Design review: a nanobody against a Nitrospinota cytochrome c domain

The site on this cytochrome c domain-containing protein, from a Nitrospinota bacterium, posed a mixed chemical problem. A binder had to cover a helical face rich in alanine and leucine while accommodating the flexible, charged lysines and polar backbone of the neighbouring loops. All structures and binding outcomes here were computed, and none was measured in an assay.

Target sequence: MKNIAVYAVSIFFIAGASYASADAALGEALFHGAAKCKNCHKISSKKKLGPGLAGVAKRAPEGWLAKWLKDPQGTWAANEGYTKTLKSTLKRESKPKTRHKTKKLTDTQIKGIIDYLKTL

Starting nanobody: QVQLQESGGGLVEAGGSLRLSCLGSGLTGSDYFMGWFRQAPGKEREFVASIELSDGSTNYADSVKGRFTISRDNAKNTVYLQMSSLKPEDTAVYYCAGIDTGAPVVWGQGTQVTVSS

Folding the sequences together gives this model.
């Protein structure tokens, strides 16, 4: 029997919590700077090389976003949940490889980017 | 070991100007960015500006575009934030940060900027 490790992201809800967090500022800097996300994505609904990212955190589950940013090809190959929606939207259901390339990021940097995406 | 030291903060009247400096040592890496962040009392830290050390590419938060300029002097290992047309809402502790993907962020200690009306 294989034990499936479910990574639960514990989201602490604080009454009156701001939409933005401290990690979102780092995510903004990474998006426009060192991680170079802006080279392929607009923060509007318009596509560039990749889809526009306005509202992406409402469309894609946070757990999926974390897996996607950490390992796009592994997430693509697993083809579960939101990955199927993404492939259909991109008309790439039959493609074995994603074209998404992400610089190697720490878990803190991934969280920061997701927190930034939540503000779009 | 990377170390960052901010300087140049102080009290300035609205409409005035101030130049912040960030002296860095031990910075390595091909994708290294230097950034300025700020945090007002009771507020979350926010992004201000960044510069890529390799090619000088810059990015600014919308709230500071046209008023702030980030620049670099490689010979002095120093990044600058020239602040102009300062407003009371620019009052914050300003932090310099060294950012490289895959590595922990290096933060400076911060320098206070206070803009009086």
């Amino acid at each position: 029997m294989k034990n499936i490790a479910v990574y639960a992201v514990s989201i602490f809800f604080i009454a009156g919590a701001s939409y933005a967090s401290a990690d979102a500022a780092l995510g903004e800097a990474l998006f426009h700077g060192a991680a170079k996300c802006k080279n392929c994505h607009k923060i509007s609904s318009k596509k560039k090389l990749g889809p526009g990212l306005a509202g992406v955190a409402k469309r894609a589950p946070e757990g999926w976003l974390a897996k996607w940013l950490k390992d796009p090809q592994g997430t693509w190959a697993a083809n579960e949940g939101y990955t199927k929606t993404l492939k259909s939207t991109l008309k790439r259901e039959s493609k074995p490889k994603t074209r998404h390339k992400t610089k190697k990021l720490t878990d803190t940097q991934i969280k920061g980017i997701i927190d930034y995406l939540k503000t779009l | 070991q990377v170390q960052l030291q901010e300087s140049g903060g102080g009290l300035v009247e609205a409409g005035g100007s101030l130049r912040l400096s960030c002296l860095g040592s031990g910075l390595t890496g091909s994708d290294y960015f230097m950034g300025w962040f700020r945090q007002a009392p009771g507020k979350e830290r926010e992004f201000v500006a960044s510069i890529e050390l390799s090619d000088g590419s810059t990015n600014y938060a919308d709230s500071v575009k046209g008023r702030f300029t980030i620049s670099r002097d490689n010979a002095k290992n120093t990044v600058y934030l020239q602040m102009s047309s300062l407003k009371p809402e620019d009052t914050a502790v300003y932090y310099c940060a060294g950012i490289d993907t895959g590595a922990p962020v290096v933060w400076g200690q911060g320098t206070q900027v206070t803009v009086s009306s």

Numbering is sequential along each chain and follows no antibody scheme. At the start, the binder's framework residues F37 and F47 lay against target A25, E28 and A29, and all three CDR loops made contact. Each variant was built on the current lead, initially this design, and compared with it.

1. With F33->V in CDR1, binding was expected to stay about level with the current lead, and the change was not kept. Valine covered target G33 and A34 as phenylalanine had, suggesting that this contact did not require a ring. Binder D31 lost its salt bridge to target K103 at no evident cost.

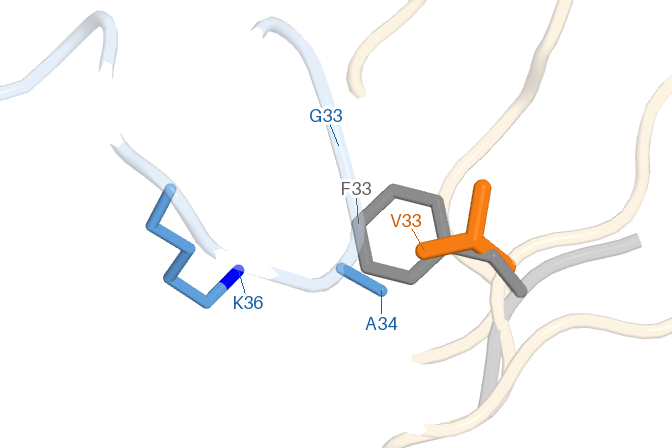
F33->V beside target G33, A34 and K36, with the old side chain gray, the new one orange and target residues blue. Throughout, dashed lines are the polar contacts of just the one model drawn; the description keeps to bonds found in a majority of the models.

2. The predicted interaction with the N59->D variant was essentially unaffected, so asparagine stayed. This CDR2 residue had hydrogen-bonded to target K38 and the H32 backbone. Aspartate still leaned on H32 and formed a salt bridge with K38, but lost the backbone bond. Binder D31 and I99 also lost their contacts with target K103 and L30, so gains and losses may have cancelled.

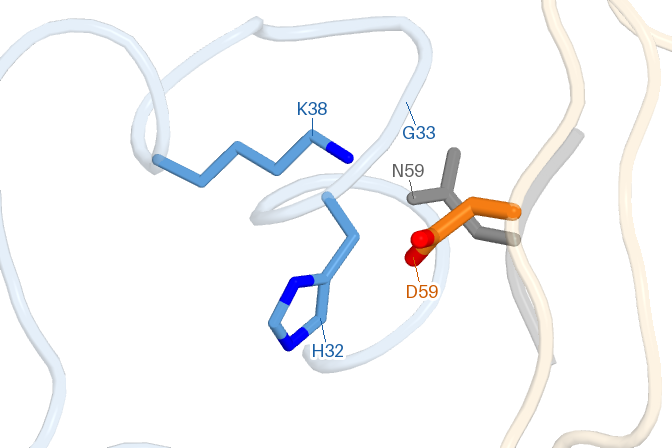
N59->D beside target H32, G33 and K38.

3. The variant combining N59->F, T101->P and G102->R was predicted to bind far less tightly than the current lead and was dropped. It could not be placed reliably. In the lead's CDR3, T101 nestled among target A34, A35, K103 and L105, while the G102 backbone bonded to target K104 and Q109. Disturbing these contacts or the N59 hydrogen bonds could have been responsible.

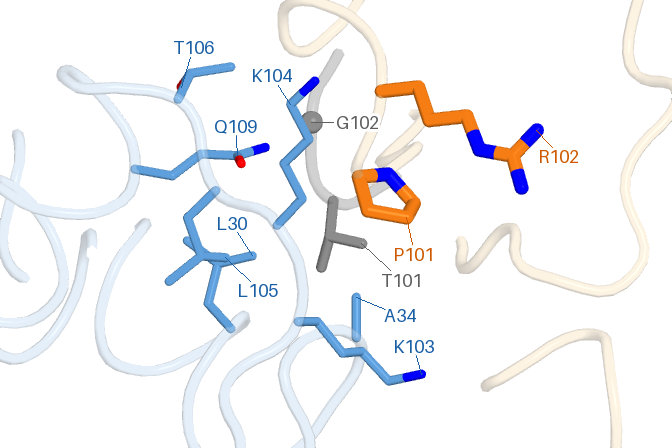
T101->P and G102->R laid onto the earlier design's pose, near target A34, K103, K104, L105 and Q109.

4. For A103->R in CDR3, binding was expected to be stronger, and this variant became the current lead. Arginine made the same backbone hydrogen bond to target Q109 as alanine, so the contacts did not explain the gain.

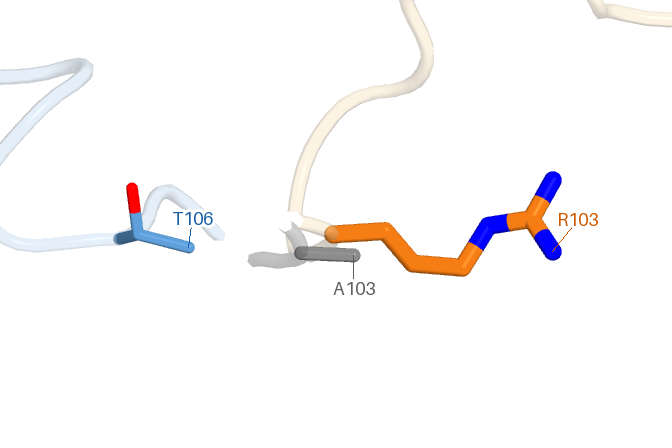
A103->R beside target T106.

5. Next came F33->I, which greatly worsened predicted binding and was rejected. Isoleucine still met target G33 and A34, but the binder shifted, and its F37 lost a contact with target L26 present in the lead. Branching near the backbone could not alone explain this, since valine had been tolerated.

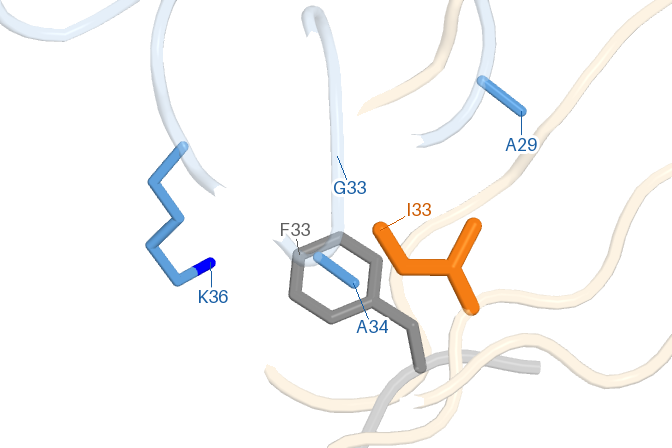
F33->I beside target A29, G33, A34 and K36.

6. Once N59->R was introduced, binding was expected to decrease, so the current lead stood. In that lead, N59 simply rested against target H32. Arginine kept this contact and added a salt bridge to target E28, but binder F37 and F47 parted from target L26 and A25, respectively. The new ion pair may have come at the expense of framework packing.

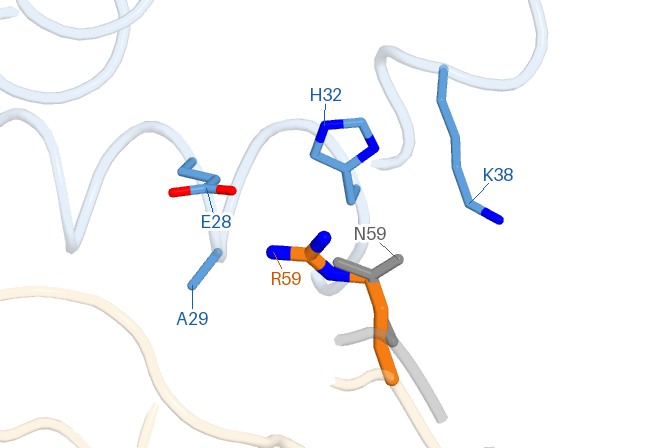
N59->R beside target E28, A29, H32 and K38.

7. The modelled interaction with the F33->L variant was about unchanged, and leucine was not adopted. It preserved the packing against target G33 and A34 and also reached A29, perhaps offsetting the contact lost between binder F37 and target L26.

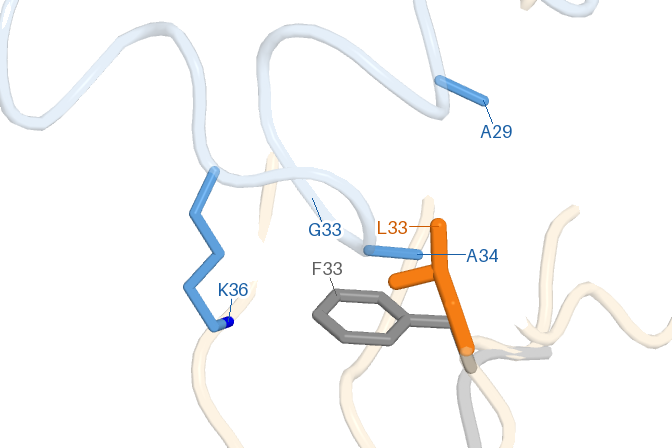
F33->L beside target A29, G33, A34 and K36.

8. The G102->V variant was computed to bind far less tightly than the current lead and was discarded. No dependable pose emerged. Glycine had hydrogen-bonded to target Q109 and the K104 backbone, and a branched side chain may have hindered that close approach or the loop shape it required.

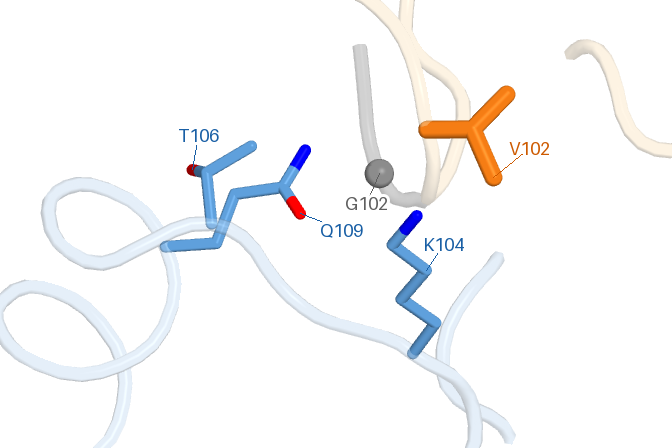
G102->V laid onto the earlier design's pose, near target K104, T106 and Q109.

9. For I99->M in CDR3, expected binding was much weaker, so isoleucine stayed. It had packed against target L30, whereas methionine met L26 and A29 instead. Both side chains are hydrophobic, which suggested that shape and contact with L30 mattered beyond greasiness alone.

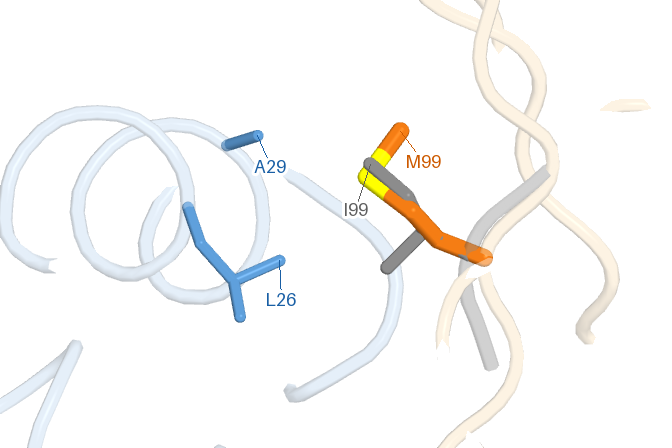
I99->M near target L26 and A29, with the old binder laid onto the new pose.

10. Next came F33->Y, which improved predicted binding and joined R103 in the current lead. The ring still covered target G33 and A34, and tyrosine added hydrogen bonds to target K36 and the G33 backbone. Its hydroxyl probably supplied the gain by engaging polar groups at the edge of this small patch.

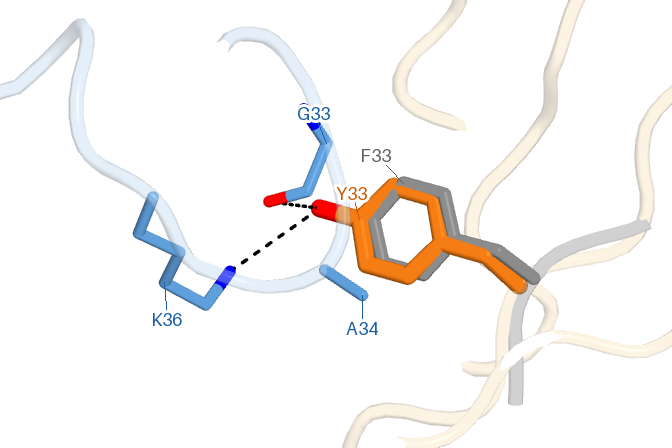
F33->Y beside target G33, A34 and K36.

11. With I99->P, binding was expected to fall sharply, and the change was abandoned. The model found no convincing placement. Proline removes a backbone NH and restricts the chain, so it may have distorted CDR3 as well as giving up isoleucine's fit against target L30.

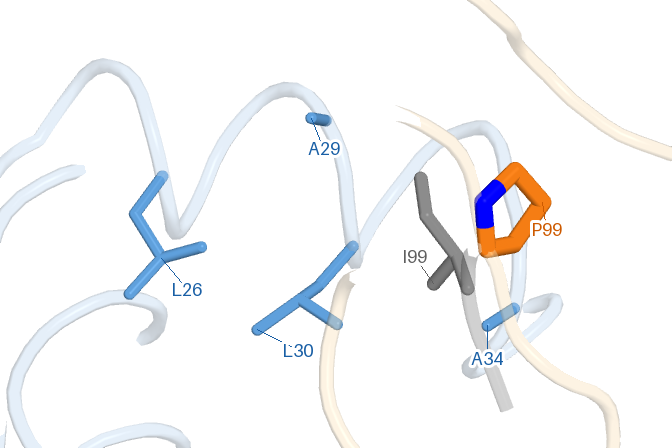
I99->P beside target L26, A29, L30 and A34.

12. With D31->S, Y33->T and I99->L together, the predicted interaction suffered badly, and the current lead was retained. The replaced residues had supplied, respectively, a salt bridge to target K103, hydrogen bonds to G33 and K36, and packing against L30. The variant's pose was uncertain, and no single change could be blamed.

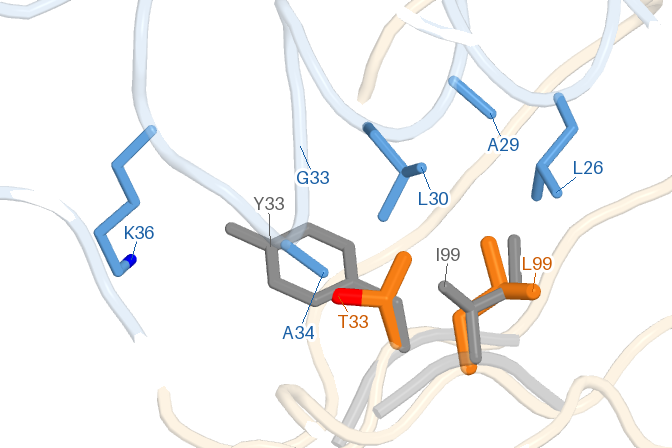
I99->L and Y33->T laid onto the earlier design's pose, near target L26, L30, G33, A34 and K36.

13. The variant carrying Y33->N, G102->R and V105->N was predicted to bind less tightly and was set aside. Of tyrosine's contacts, N33 kept only target A34. R102 merely grazed target K104, without glycine's backbone bonds, and binder D31 lost its salt bridge. N105 retained valine's contact with target L26 and added a hydrogen bond to Q109, apparently too little to compensate.

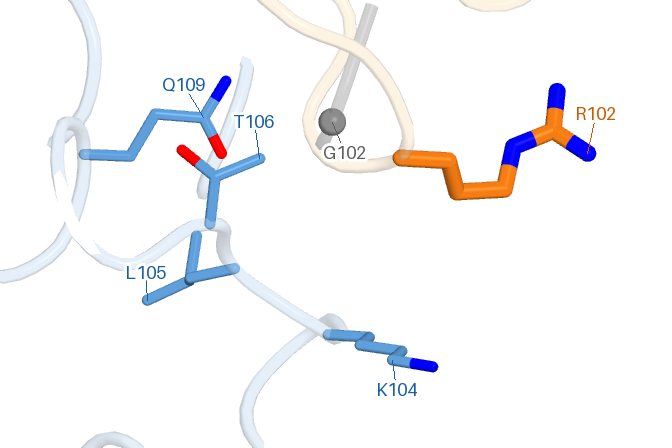
G102->R beside target K104, L105, T106 and Q109.

14. For N59->R, T101->S and R103->Y together, binding was expected to be far weaker, and none was kept. No trustworthy pose showed what became of the N59 hydrogen bonds, the T101 packing or the R103 backbone bond to target Q109. N59->R had been unfavorable alone, but the other two contributions could not be separated.

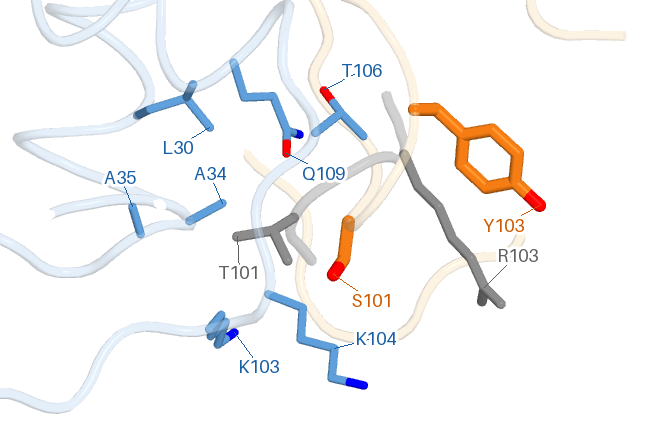
T101->S and R103->Y near target A34, A35, K103, T106 and Q109.

15. Next came E52->S, L53->W and V105->S, which together improved predicted binding and were all carried into the current lead. In CDR2, S52 gave up glutamate's salt bridge to target K36, and position 53 had no lasting target contact before or after. In CDR3, S105 only brushed target L26, where valine had packed, and binder F37 also lost L26. These losses left the improvement unexplained, and no one change could be credited.

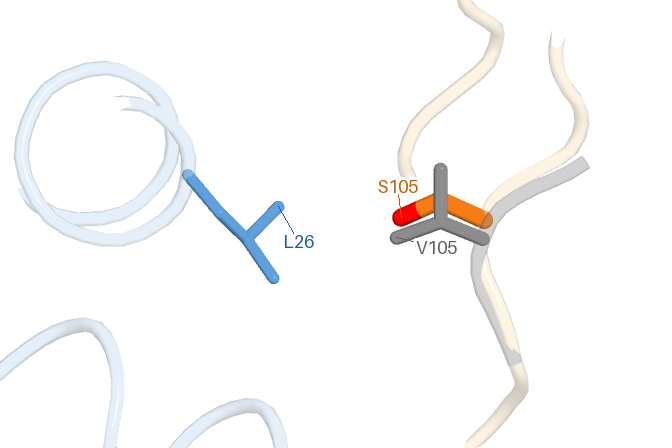
V105->S beside target L26.

16. Once D100->R was made in CDR3, binding was expected to remain roughly level, and aspartate stayed. Both residues bonded to target Q109 through their backbone, which probably explained why reversing the charge mattered so little.

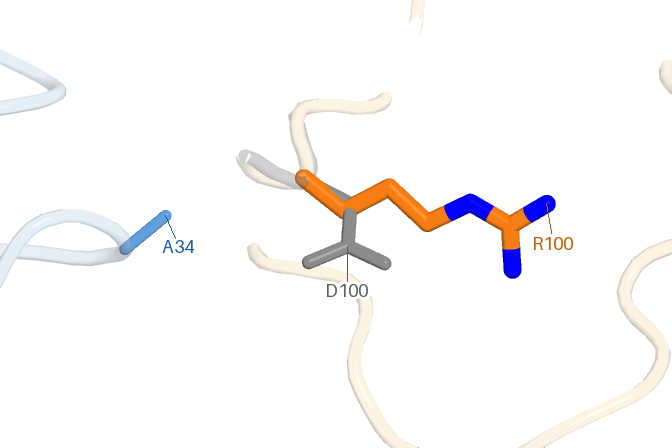
D100->R beside target A34.

17. The computed interaction with the Y33->L variant suffered, so tyrosine was retained. Leucine covered target G33 and A34 and gained A29, but the hydrogen bond to target K36 disappeared and the binder moved. This fitted the earlier pattern, in which leucine matched phenylalanine and tyrosine surpassed it.

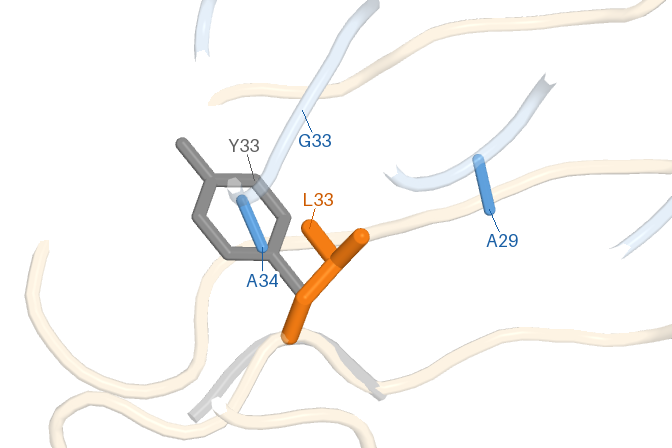
Y33->L near target A29, G33 and A34, with the old binder laid onto the new pose.

18. Then came G102->M, which worsened predicted binding and was not kept. Methionine lay against target K104 and L105 and preserved the backbone bond to Q109, but lost glycine's bond to the K104 backbone. The added packing seemed a poor substitute for that close pairing of main chains.

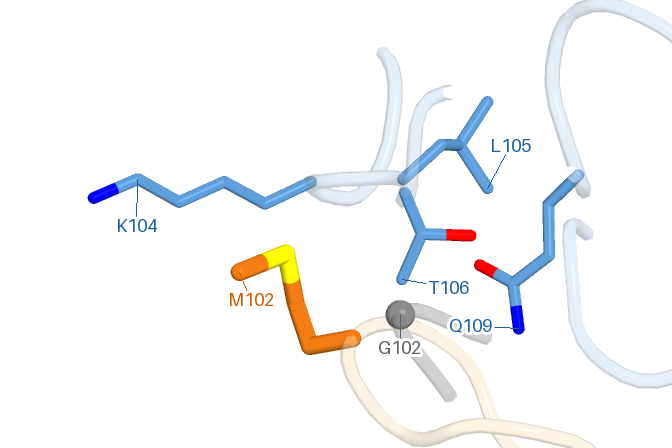
G102->M beside target K104, L105, T106 and Q109.

The best design was variant 15, which carried F33->Y, E52->S, L53->W, A103->R and V105->S. It was predicted to bind far better than the starting nanobody, with a confidently modelled interface.

Final nanobody: QVQLQESGGGLVEAGGSLRLSCLGSGLTGSDYYMGWFRQAPGKEREFVASISWSDGSTNYADSVKGRFTISRDNAKNTVYLQMSSLKPEDTAVYYCAGIDTGRPSVWGQGTQVTVSS

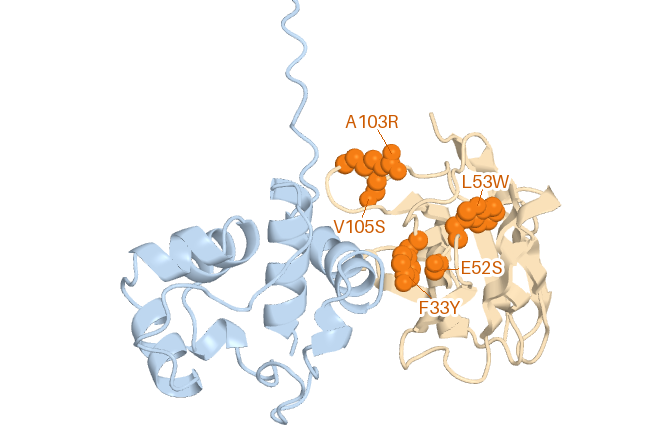
The whole final complex, with the target pale blue, the binder pale orange and side chains that differ from the start as orange spheres.

The predictions favored a binder that packed against the target's helical face and hydrogen-bonded to its loops. Binder F37 and F47 covered target A25, E28 and A29, while binder E44 and R45 touched target S21 and A22, though none of these framework positions was varied. In CDR3, the preferred residues were isoleucine at 99, against target L26 and L30, and glycine at 102, against the target K104 backbone. Binder T101 sat between the target's loops but was never changed alone. Binder positions 100, 102 and 103 held target Q109 through their backbones, with arginine tolerated at 100 and favored over alanine at 103.

Elsewhere on the binder, the predictions favored tyrosine at 33, which combined packing with a hydrogen bond to target K36, and a short polar residue, asparagine or aspartate, at 59. Salt bridges from binder D31 and E52 appeared dispensable. The predictions argued against isoleucine at 33, arginine at 59, methionine or proline at 99, and bulky side chains at 102.